Q: The target is a green plant (Viridiplantae) importin N-terminal domain-containing protein: MESLAQLEALCERLYNSQNSIERAHAERTLKCFLTNADYISQCQYILDNASSPYALMMASSSLLKQVTDQSLPLQLRLDIRNILVACR

The starting nanobody, numbered sequentially along its chain, is: QVQLVESGGGLVQPGGRLRLSCAASGFFFGLAEIQWYRQSPGTERELVAAIEVAPGDTDYGDSVKGRFTISRDNAKTTVYLEMNSLKPEDTATYYCSARVVDDEYWGRGTQVTVSS

Folding the sequences together gives this model.
């Protein structure tokens, strides 16, 4: 089971670090991680288990963007939508 | 329980090729930068290649550019080092390392020997 602490630390850097290099690295890593359809189950895990509002916001925003991505298979888009409906 | 397990090392003739694997577990693979280092007896550890897993960006040490290729397989959480045109100077223990935010992890290494 992967530790959420590293993900939450990266989110904290994106939103609160005073170091512009740290913010840029965090942003690129999180964007590439969150926009990759291979990681949809990880986004669901984040939504179910994370306490950081930044991590929750980024995971839900990523899934919302992916549910509208017509290049993804229909069943995958439906699965994402069910994740989003279950999560409040 | 972070694990980095290298494999694929061995004895090969000059001009030969090998592919090293680094199987990773215990962290979100997509958050990592994975690096290959090498070290020969009596020398300092040398960066060989690096990959930022999520974007796929790569970098190489000058001595291996054009001969070595780093890549990853997200489904298998594995990083590869394809080594071509091997030279005796490439003989070393090759280590996989991972940097995840503030944490750094190291594998045990795999031996590559290039000899006639």
């Amino acid at each position: 089971m992967e530790s959420l602490a590293q993900l939450e630390a990266l989110c904290e850097r994106l939103y609160n670090s005073q170091n512009s290099i740290e913010r840029a690295h965090a942003e690129r890593t999180l964007k590439c991680f969150l926009t990759n359809a291979d990681y949809i189950s990880q986004c669901q895990y984040i939504l179910d288990n994370a306490s950081s509002p930044y991590a929750l916001m980024m995971a839900s925003s990523s899934l919302l963007k992916q549910v509208t991505d017509q290049s993804l298979p229909l069943q995958l888009r439906l699965d994402i939508r069910n994740i989003l409906v279950a999560c409040r | 329980q972070v694990q980095l397990v290298e494999s694929g090392g061995g004895l090969v003739q000059p001009g030969g090729r090998l592919r090293l694997s680094c199987a990773a577990s215990g962290f979100f693979f997509g958050l990592a930068e994975i690096q290959w280092y090498r070290q020969s007896p009596g020398t300092e550890r040398e960066l060989v290649a690096a990959i930022e897993v999520a974007p796929g960006d790569t970098d190489y040490g000058d001595s291996v550019k054009g001969r070595f290729t780093i890549s990853r397989d997200n489904a298998k959480t594995t990083v590869y080092l394809e080594m071509n045109s091997l030279k005796p100077e490439d003989t070393a223990t090759y280590y996989c390392s991972a940097r995840v935010v503030d944490d750094e992890y190291w594998g045990r290494g795999t031996q590559v020997t290039v000899s006639s």

A: Every structure and binding effect here, however plausible, is computed rather than measured.

Q: The first mutant is F27→M in the nanobody's CDR1, where the phenylalanine grazes the target's E2 and Q6. How does it fare?

A: It is predicted to bind more weakly than the starting design, which remains the incumbent. Its placement on the target is uncertain. Such light contacts explain little, though the ring may help shape the loop.

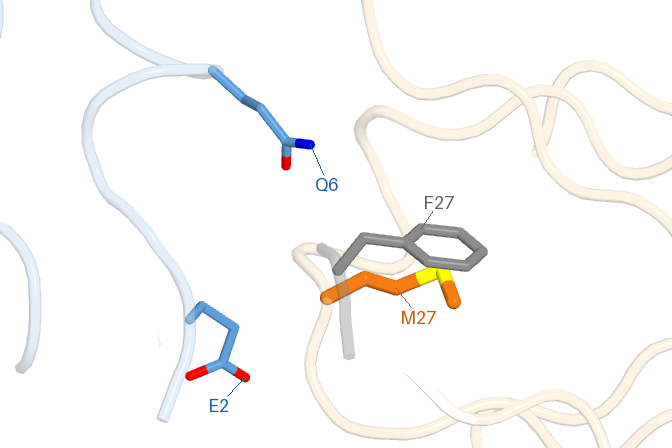
F27→M beside the target's E2 and Q6, with the old side chain gray, the new one orange and target residues blue. Dashes in these pictures mark polar contacts in a single prediction; only those that persist from model to model count as bonds in the text.

Q: What if F27→M comes with V100→Q in CDR3, where the valine rests against the target's Q6?

A: The pair scores below the incumbent and has no reliable pose. Since F27→M already loses alone, this says little about the glutamine.

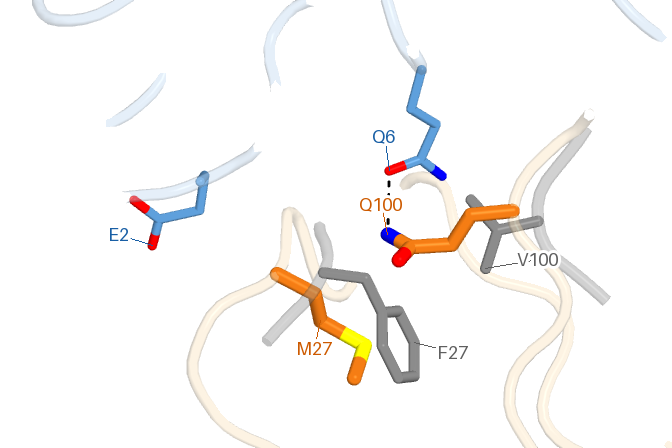
V100→Q and F27→M with the target's E2 and Q6.

Q: Next is V101→N in CDR3. That valine lies against the target's Q6 and L10.

A: The mutant ranks lower, with no dependable binding geometry. In this setting, a polar amide may not repay the loss of valine's hydrophobic contact with L10.

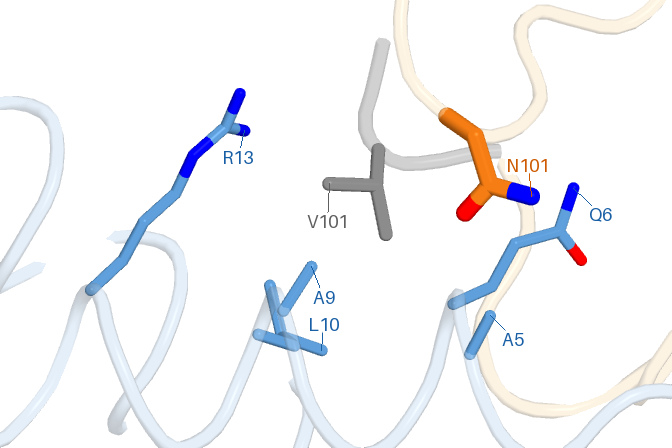
V101→N laid onto the earlier design's pose, with the target's A5, Q6, A9, L10 and R13.

Q: And P55→A in CDR2, where the proline leans on the target's R28?

A: It scores about level, so the incumbent stays. Alanine only brushes R28 and C32 of the target, which suggests the proline's closer contact contributes little.

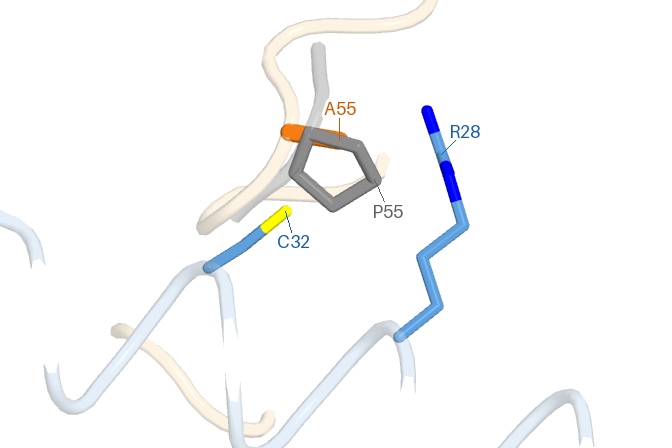
P55→A near the target's R28 and C32.

Q: What does V100→Q do alone, replacing the valine that meets the target's Q6?

A: It is predicted to impair binding, and the pose is unresolved. Glutamine could hydrogen-bond in principle, but a compact, branched side chain probably fits better against this helix.

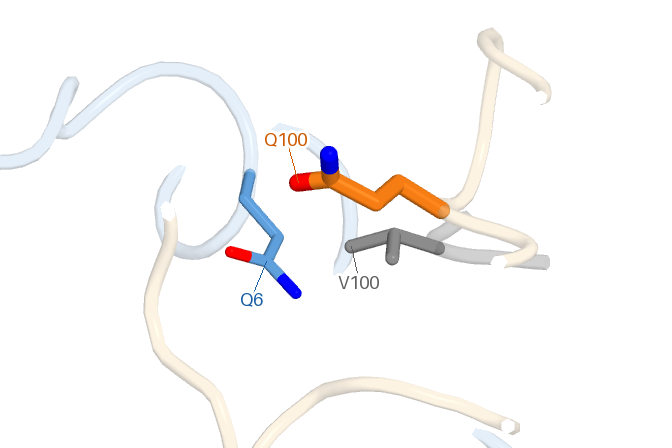
V100→Q beside the target's Q6.

Q: Suppose F27→M and V101→N are combined, changing the residues by the target's E2, Q6 and L10.

A: That mutant comes out behind in the prediction and cannot be placed with confidence. Each swap loses alone, and neither rescues the other.

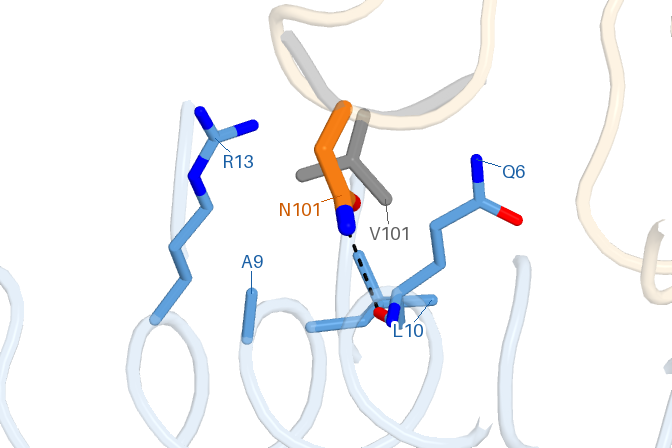
V101→N with the target's Q6, A9, L10 and R13.

Q: How about P55→A with V101→N, replacing the proline at the target's R28 and the valine at its Q6 and L10?

A: It ranks below the incumbent, again without a trustworthy pose. The alanine is roughly neutral alone, so the asparagine is the likelier cause.

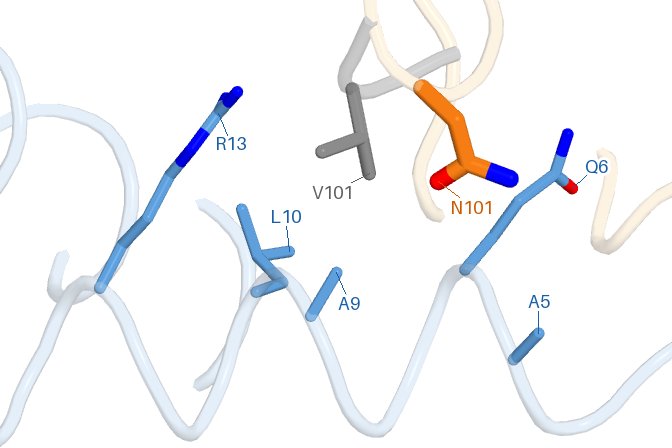
V101→N overlaid on the earlier design's pose, near the target's A5, Q6, A9, L10 and R13.

Q: Now V100→Q and V101→N together. Both valines touch the target's Q6, and the second also reaches its L10.

A: Weaker binding is predicted, and the arrangement is unclear. Two amides in place of two valines may leave this stretch of CDR3 too little hydrophobic surface.

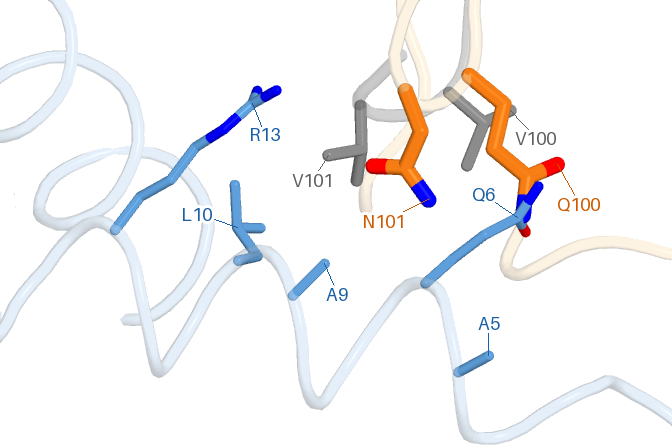
V101→N and V100→Q laid onto the earlier design's pose, with the target's A5, Q6, A9, L10 and R13.

Q: The next mutant pairs L31→Y in CDR1 with E52→L in CDR2. The leucine sits against the target's L7 and F33, while the glutamate skims its H25 and R28.

A: It scores below the incumbent, with no convincing placement. Tyrosine may be too bulky, or a polar partner for H25 and R28 may be missed; the pair cannot separate these explanations.

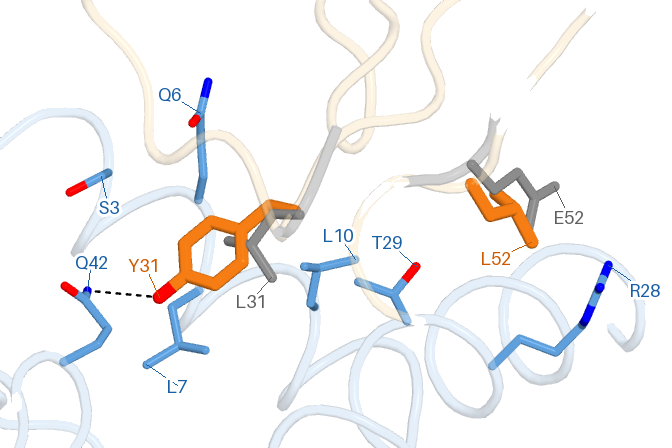
L31→Y and E52→L among the target's S3, Q6, L7, L10, R28, T29 and Q42.

Q: In CDR3, D103 and Y105 each hydrogen-bond to the target's Q6. What follows from D103→H with Y105→Q?

A: The mutant ranks lower, and its contacts cannot be read reliably. Both replacements can form hydrogen bonds, but perhaps not with the reach and direction Q6 requires.

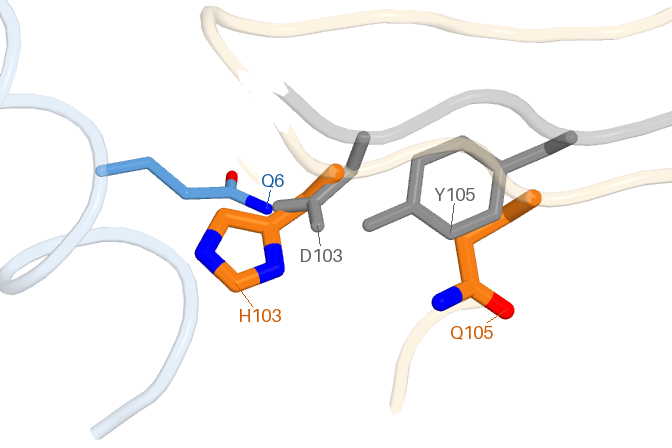
D103→H and Y105→Q around the target's Q6.

Q: And L31→W with D103→Q, replacing the leucine at the target's L7 and F33 and the aspartate bonded to its Q6?

A: This is predicted to bind far more weakly, with no settled pose. Like the tyrosine, a large ring at position 31 may crowd the site, though the aspartate's loss could also matter.

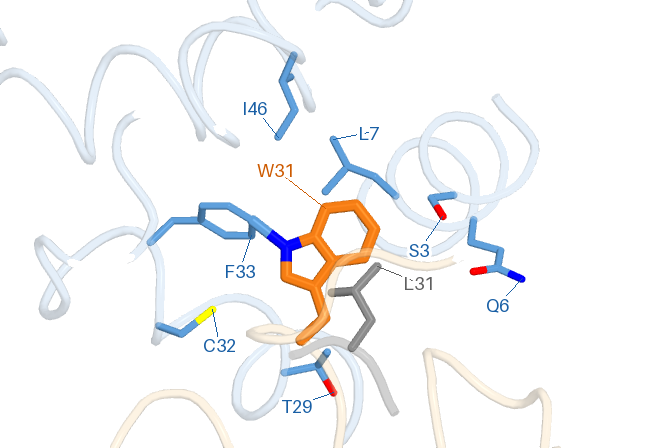
L31→W amid the target's S3, Q6, L7, T29, C32, F33 and I46.

Q: What about F28→H in CDR1? The phenylalanine nestles among the target's E2, L4, L7, F33, Q42 and Y45.

A: It comes out far behind in the prediction, and the binding mode is uncertain. Histidine is smaller and more polar, so it probably serves this largely hydrophobic pocket poorly.

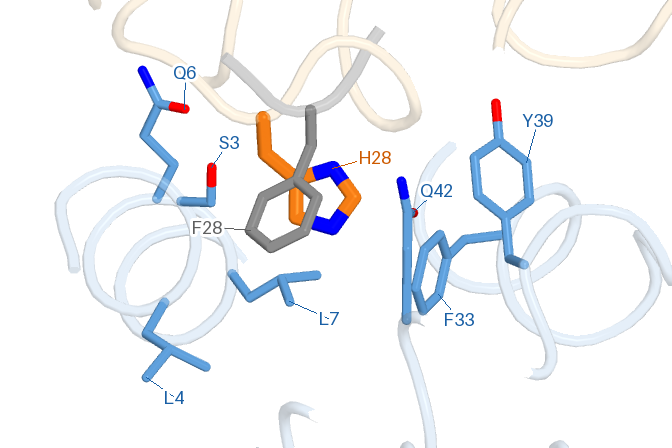
F28→H with the target's S3, L4, Q6, L7, F33, Y39 and Q42.

Q: Then come D103→A and Y105→T, at the two residues hydrogen-bonded to the target's Q6.

A: Together they are predicted to impair binding, and no firm pose emerges. Alanine's side chain cannot hydrogen-bond and threonine is much shorter than tyrosine, so Q6 plausibly loses its partners.

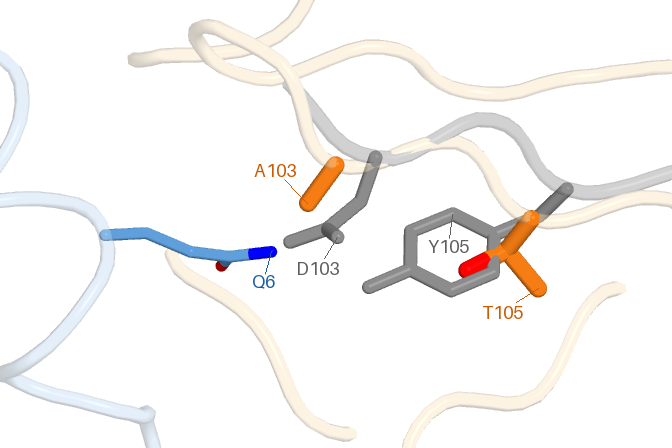
D103→A and Y105→T by the target's Q6.

Q: How does L31→I fare, changing the leucine against the target's L7 and F33?

A: It is predicted to bind more tightly and becomes the incumbent. Isoleucine keeps those contacts and adds the target's Q6, L10 and T29. Elsewhere, the nanobody's F28, A54 and framework N74 gain contact with the target's S3, F33 and D38, respectively. With size unchanged, branching nearer the backbone seems to fit better between the helices.

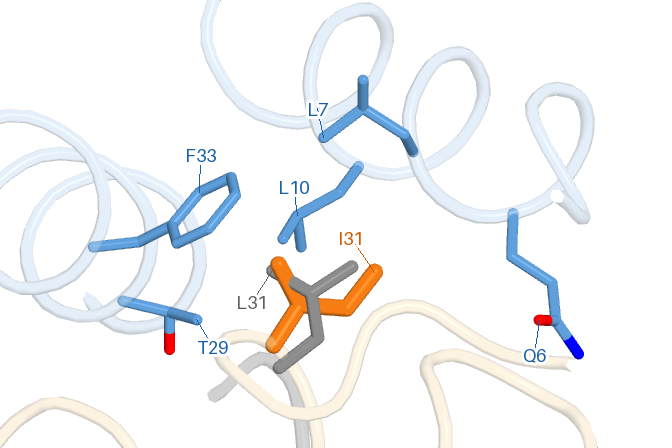
L31→I against the target's Q6, L7, L10, T29 and F33.

Q: On that background, take P55→E with V101→L. The proline now touches the target's C32, and the valine its Q6, A9 and L10.

A: The mutant scores far below the incumbent and lacks a credible pose. A charge beside C32 or a longer branch against the helix could be responsible, but neither swap is isolated.

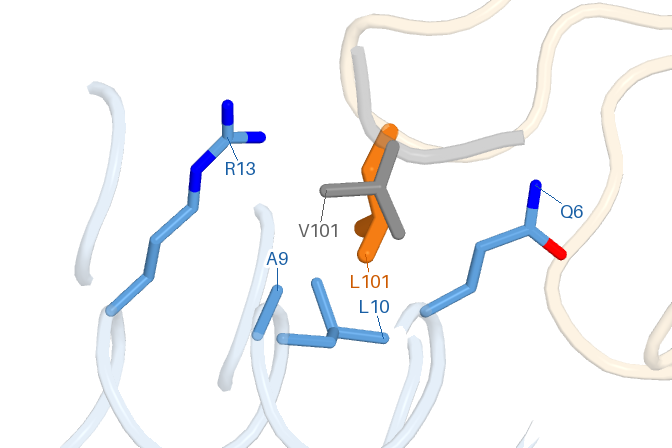
V101→L laid onto the earlier design's pose, with the target's Q6, A9, L10 and R13.

Q: What about A54→G in CDR2, where the alanine presses against the target's C32 and F33?

A: It ranks higher, and the glycine is carried forward alongside I31. It retains just a faint contact with C32, so contacts don't explain the gain. Glycine's backbone freedom may let the loop settle more comfortably.

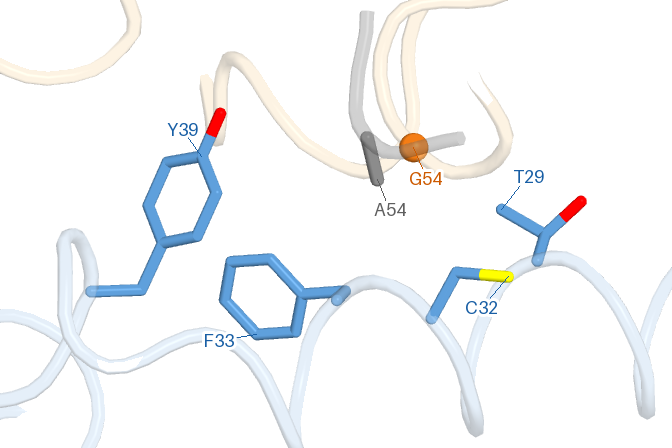
A54→G near the target's T29, C32, F33 and Y39.

Q: Next, G30→P and I31→L in CDR1. The glycine lightly meets the target's T29, F33 and Y39; the isoleucine contacts its Q6, L7, L10, T29 and F33.

A: Much weaker binding is predicted, with the pose in doubt. Restoring leucine undoes an earlier gain, and proline may additionally force an unsuitable backbone shape.

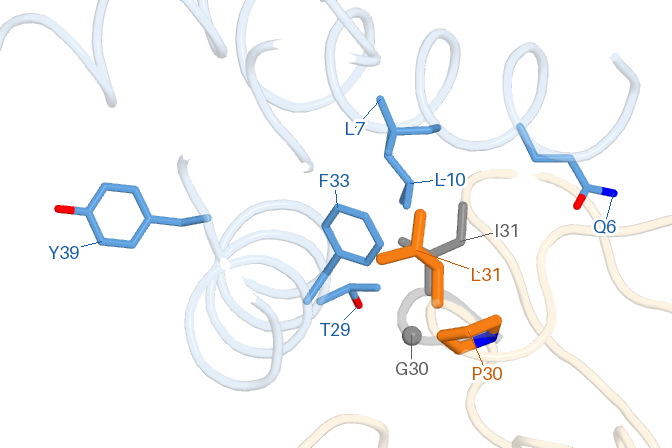
I31→L and G30→P with the target's Q6, L7, L10, T29, F33 and Y39.

Q: And F28→W with V101→N? The phenylalanine touches the target's E2, S3, L4, L7, F33, Q42 and Y45, and the valine its Q6 and L10.

A: This mutant comes out ahead in the prediction, and both swaps join the incumbent. Tryptophan trades the target's E2 for M1 and I46, and its backbone hydrogen-bonds to S3. Asparagine bonds to the backbone of the target's Q6 and lies against L10 and R13.

The nanobody's E52 gains a hydrogen bond to the target's H25, although its D103 nears the like-charged E2. Its I31 loses contact with L7, and its N74 loses both D38 and a hydrogen bond to Y39.

The larger ring plausibly fills the pocket better. Still, tryptophan is never tried alone, and asparagine's earlier losses come on another background, so neither can take sole credit.

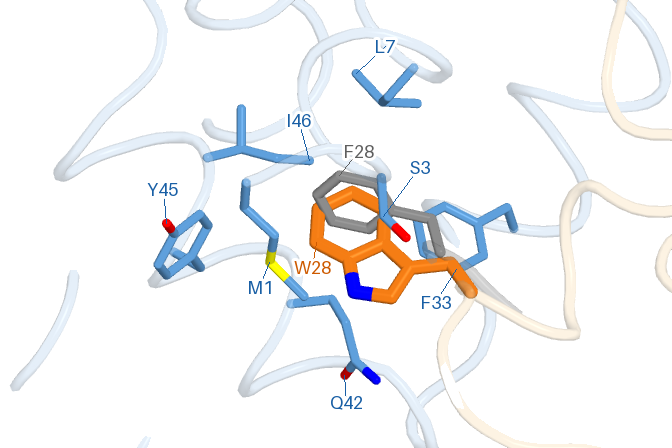
F28→W among the target's M1, S3, L7, F33, Q42, Y45 and I46.

Q: What does G30→L do, replacing the glycine that skims the target's T29, F33 and Y39?

A: It ranks far lower, so the incumbent stands. Leucine does contact the target's F33, Y39 and Q42. The nanobody's W28 regains E2 and now bonds to S3's backbone instead of through its own, while I31 regains L7. D103 moves away from E2, but E52 loses its bond to H25. These mixed changes don't explain so large a drop; as with proline, the loop may need glycine's small size or flexibility.

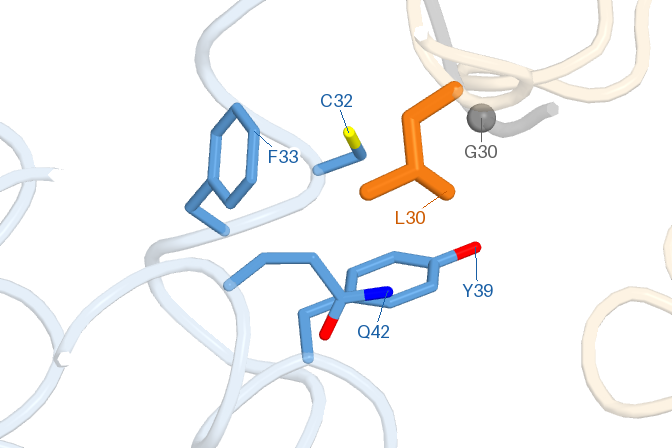
G30→L beside the target's C32, F33, Y39 and Q42.

Q: Which design is best overall?

A: The one carrying F28→W, L31→I, A54→G and V101→N. It is predicted to bind far more tightly than the start, with moderate confidence in its interface. Its sequence is: QVQLVESGGGLVQPGGRLRLSCAASGFWFGIAEIQWYRQSPGTERELVAAIEVGPGDTDYGDSVKGRFTISRDNAKTTVYLEMNSLKPEDTATYYCSARVNDDEYWGRGTQVTVSS

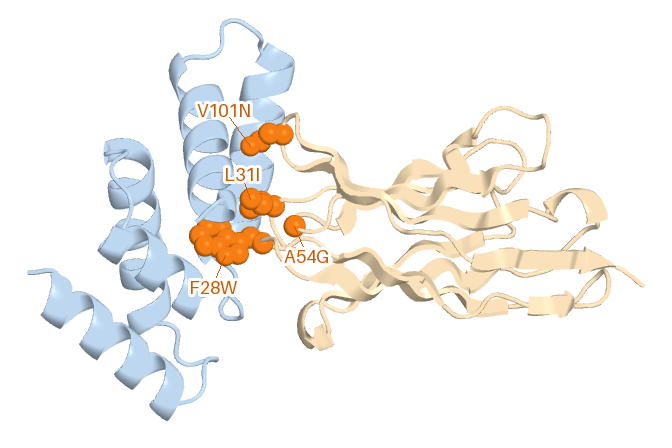
The whole final complex, with the target pale blue, the nanobody pale orange and side chains that differ from the start as orange spheres.

Q: What does this target want from a binder?

A: The predictions favor a large hydrophobic aromatic at nanobody position 28, in the pocket lined by the target's L4, L7, F33 and Y45, with isoleucine at 31 against its L10, T29 and F33. Glycine is preferred at 30 and 54, phenylalanine at 27 and valine at 100.

Around that core, the favored design keeps polar partners: E52 for the target's H25, D103 and Y105 for its Q6, and salt bridges from D57 to its R28 and D102 to its R13, though those bridges are never varied. Asparagine at 101 is favored only in the company of W28, I31 and G54.

The predictions argue against histidine at 28 and leucine at 30 and, less firmly because the swaps come paired, against proline at 30, large rings at 31 and replacing both 103 and 105.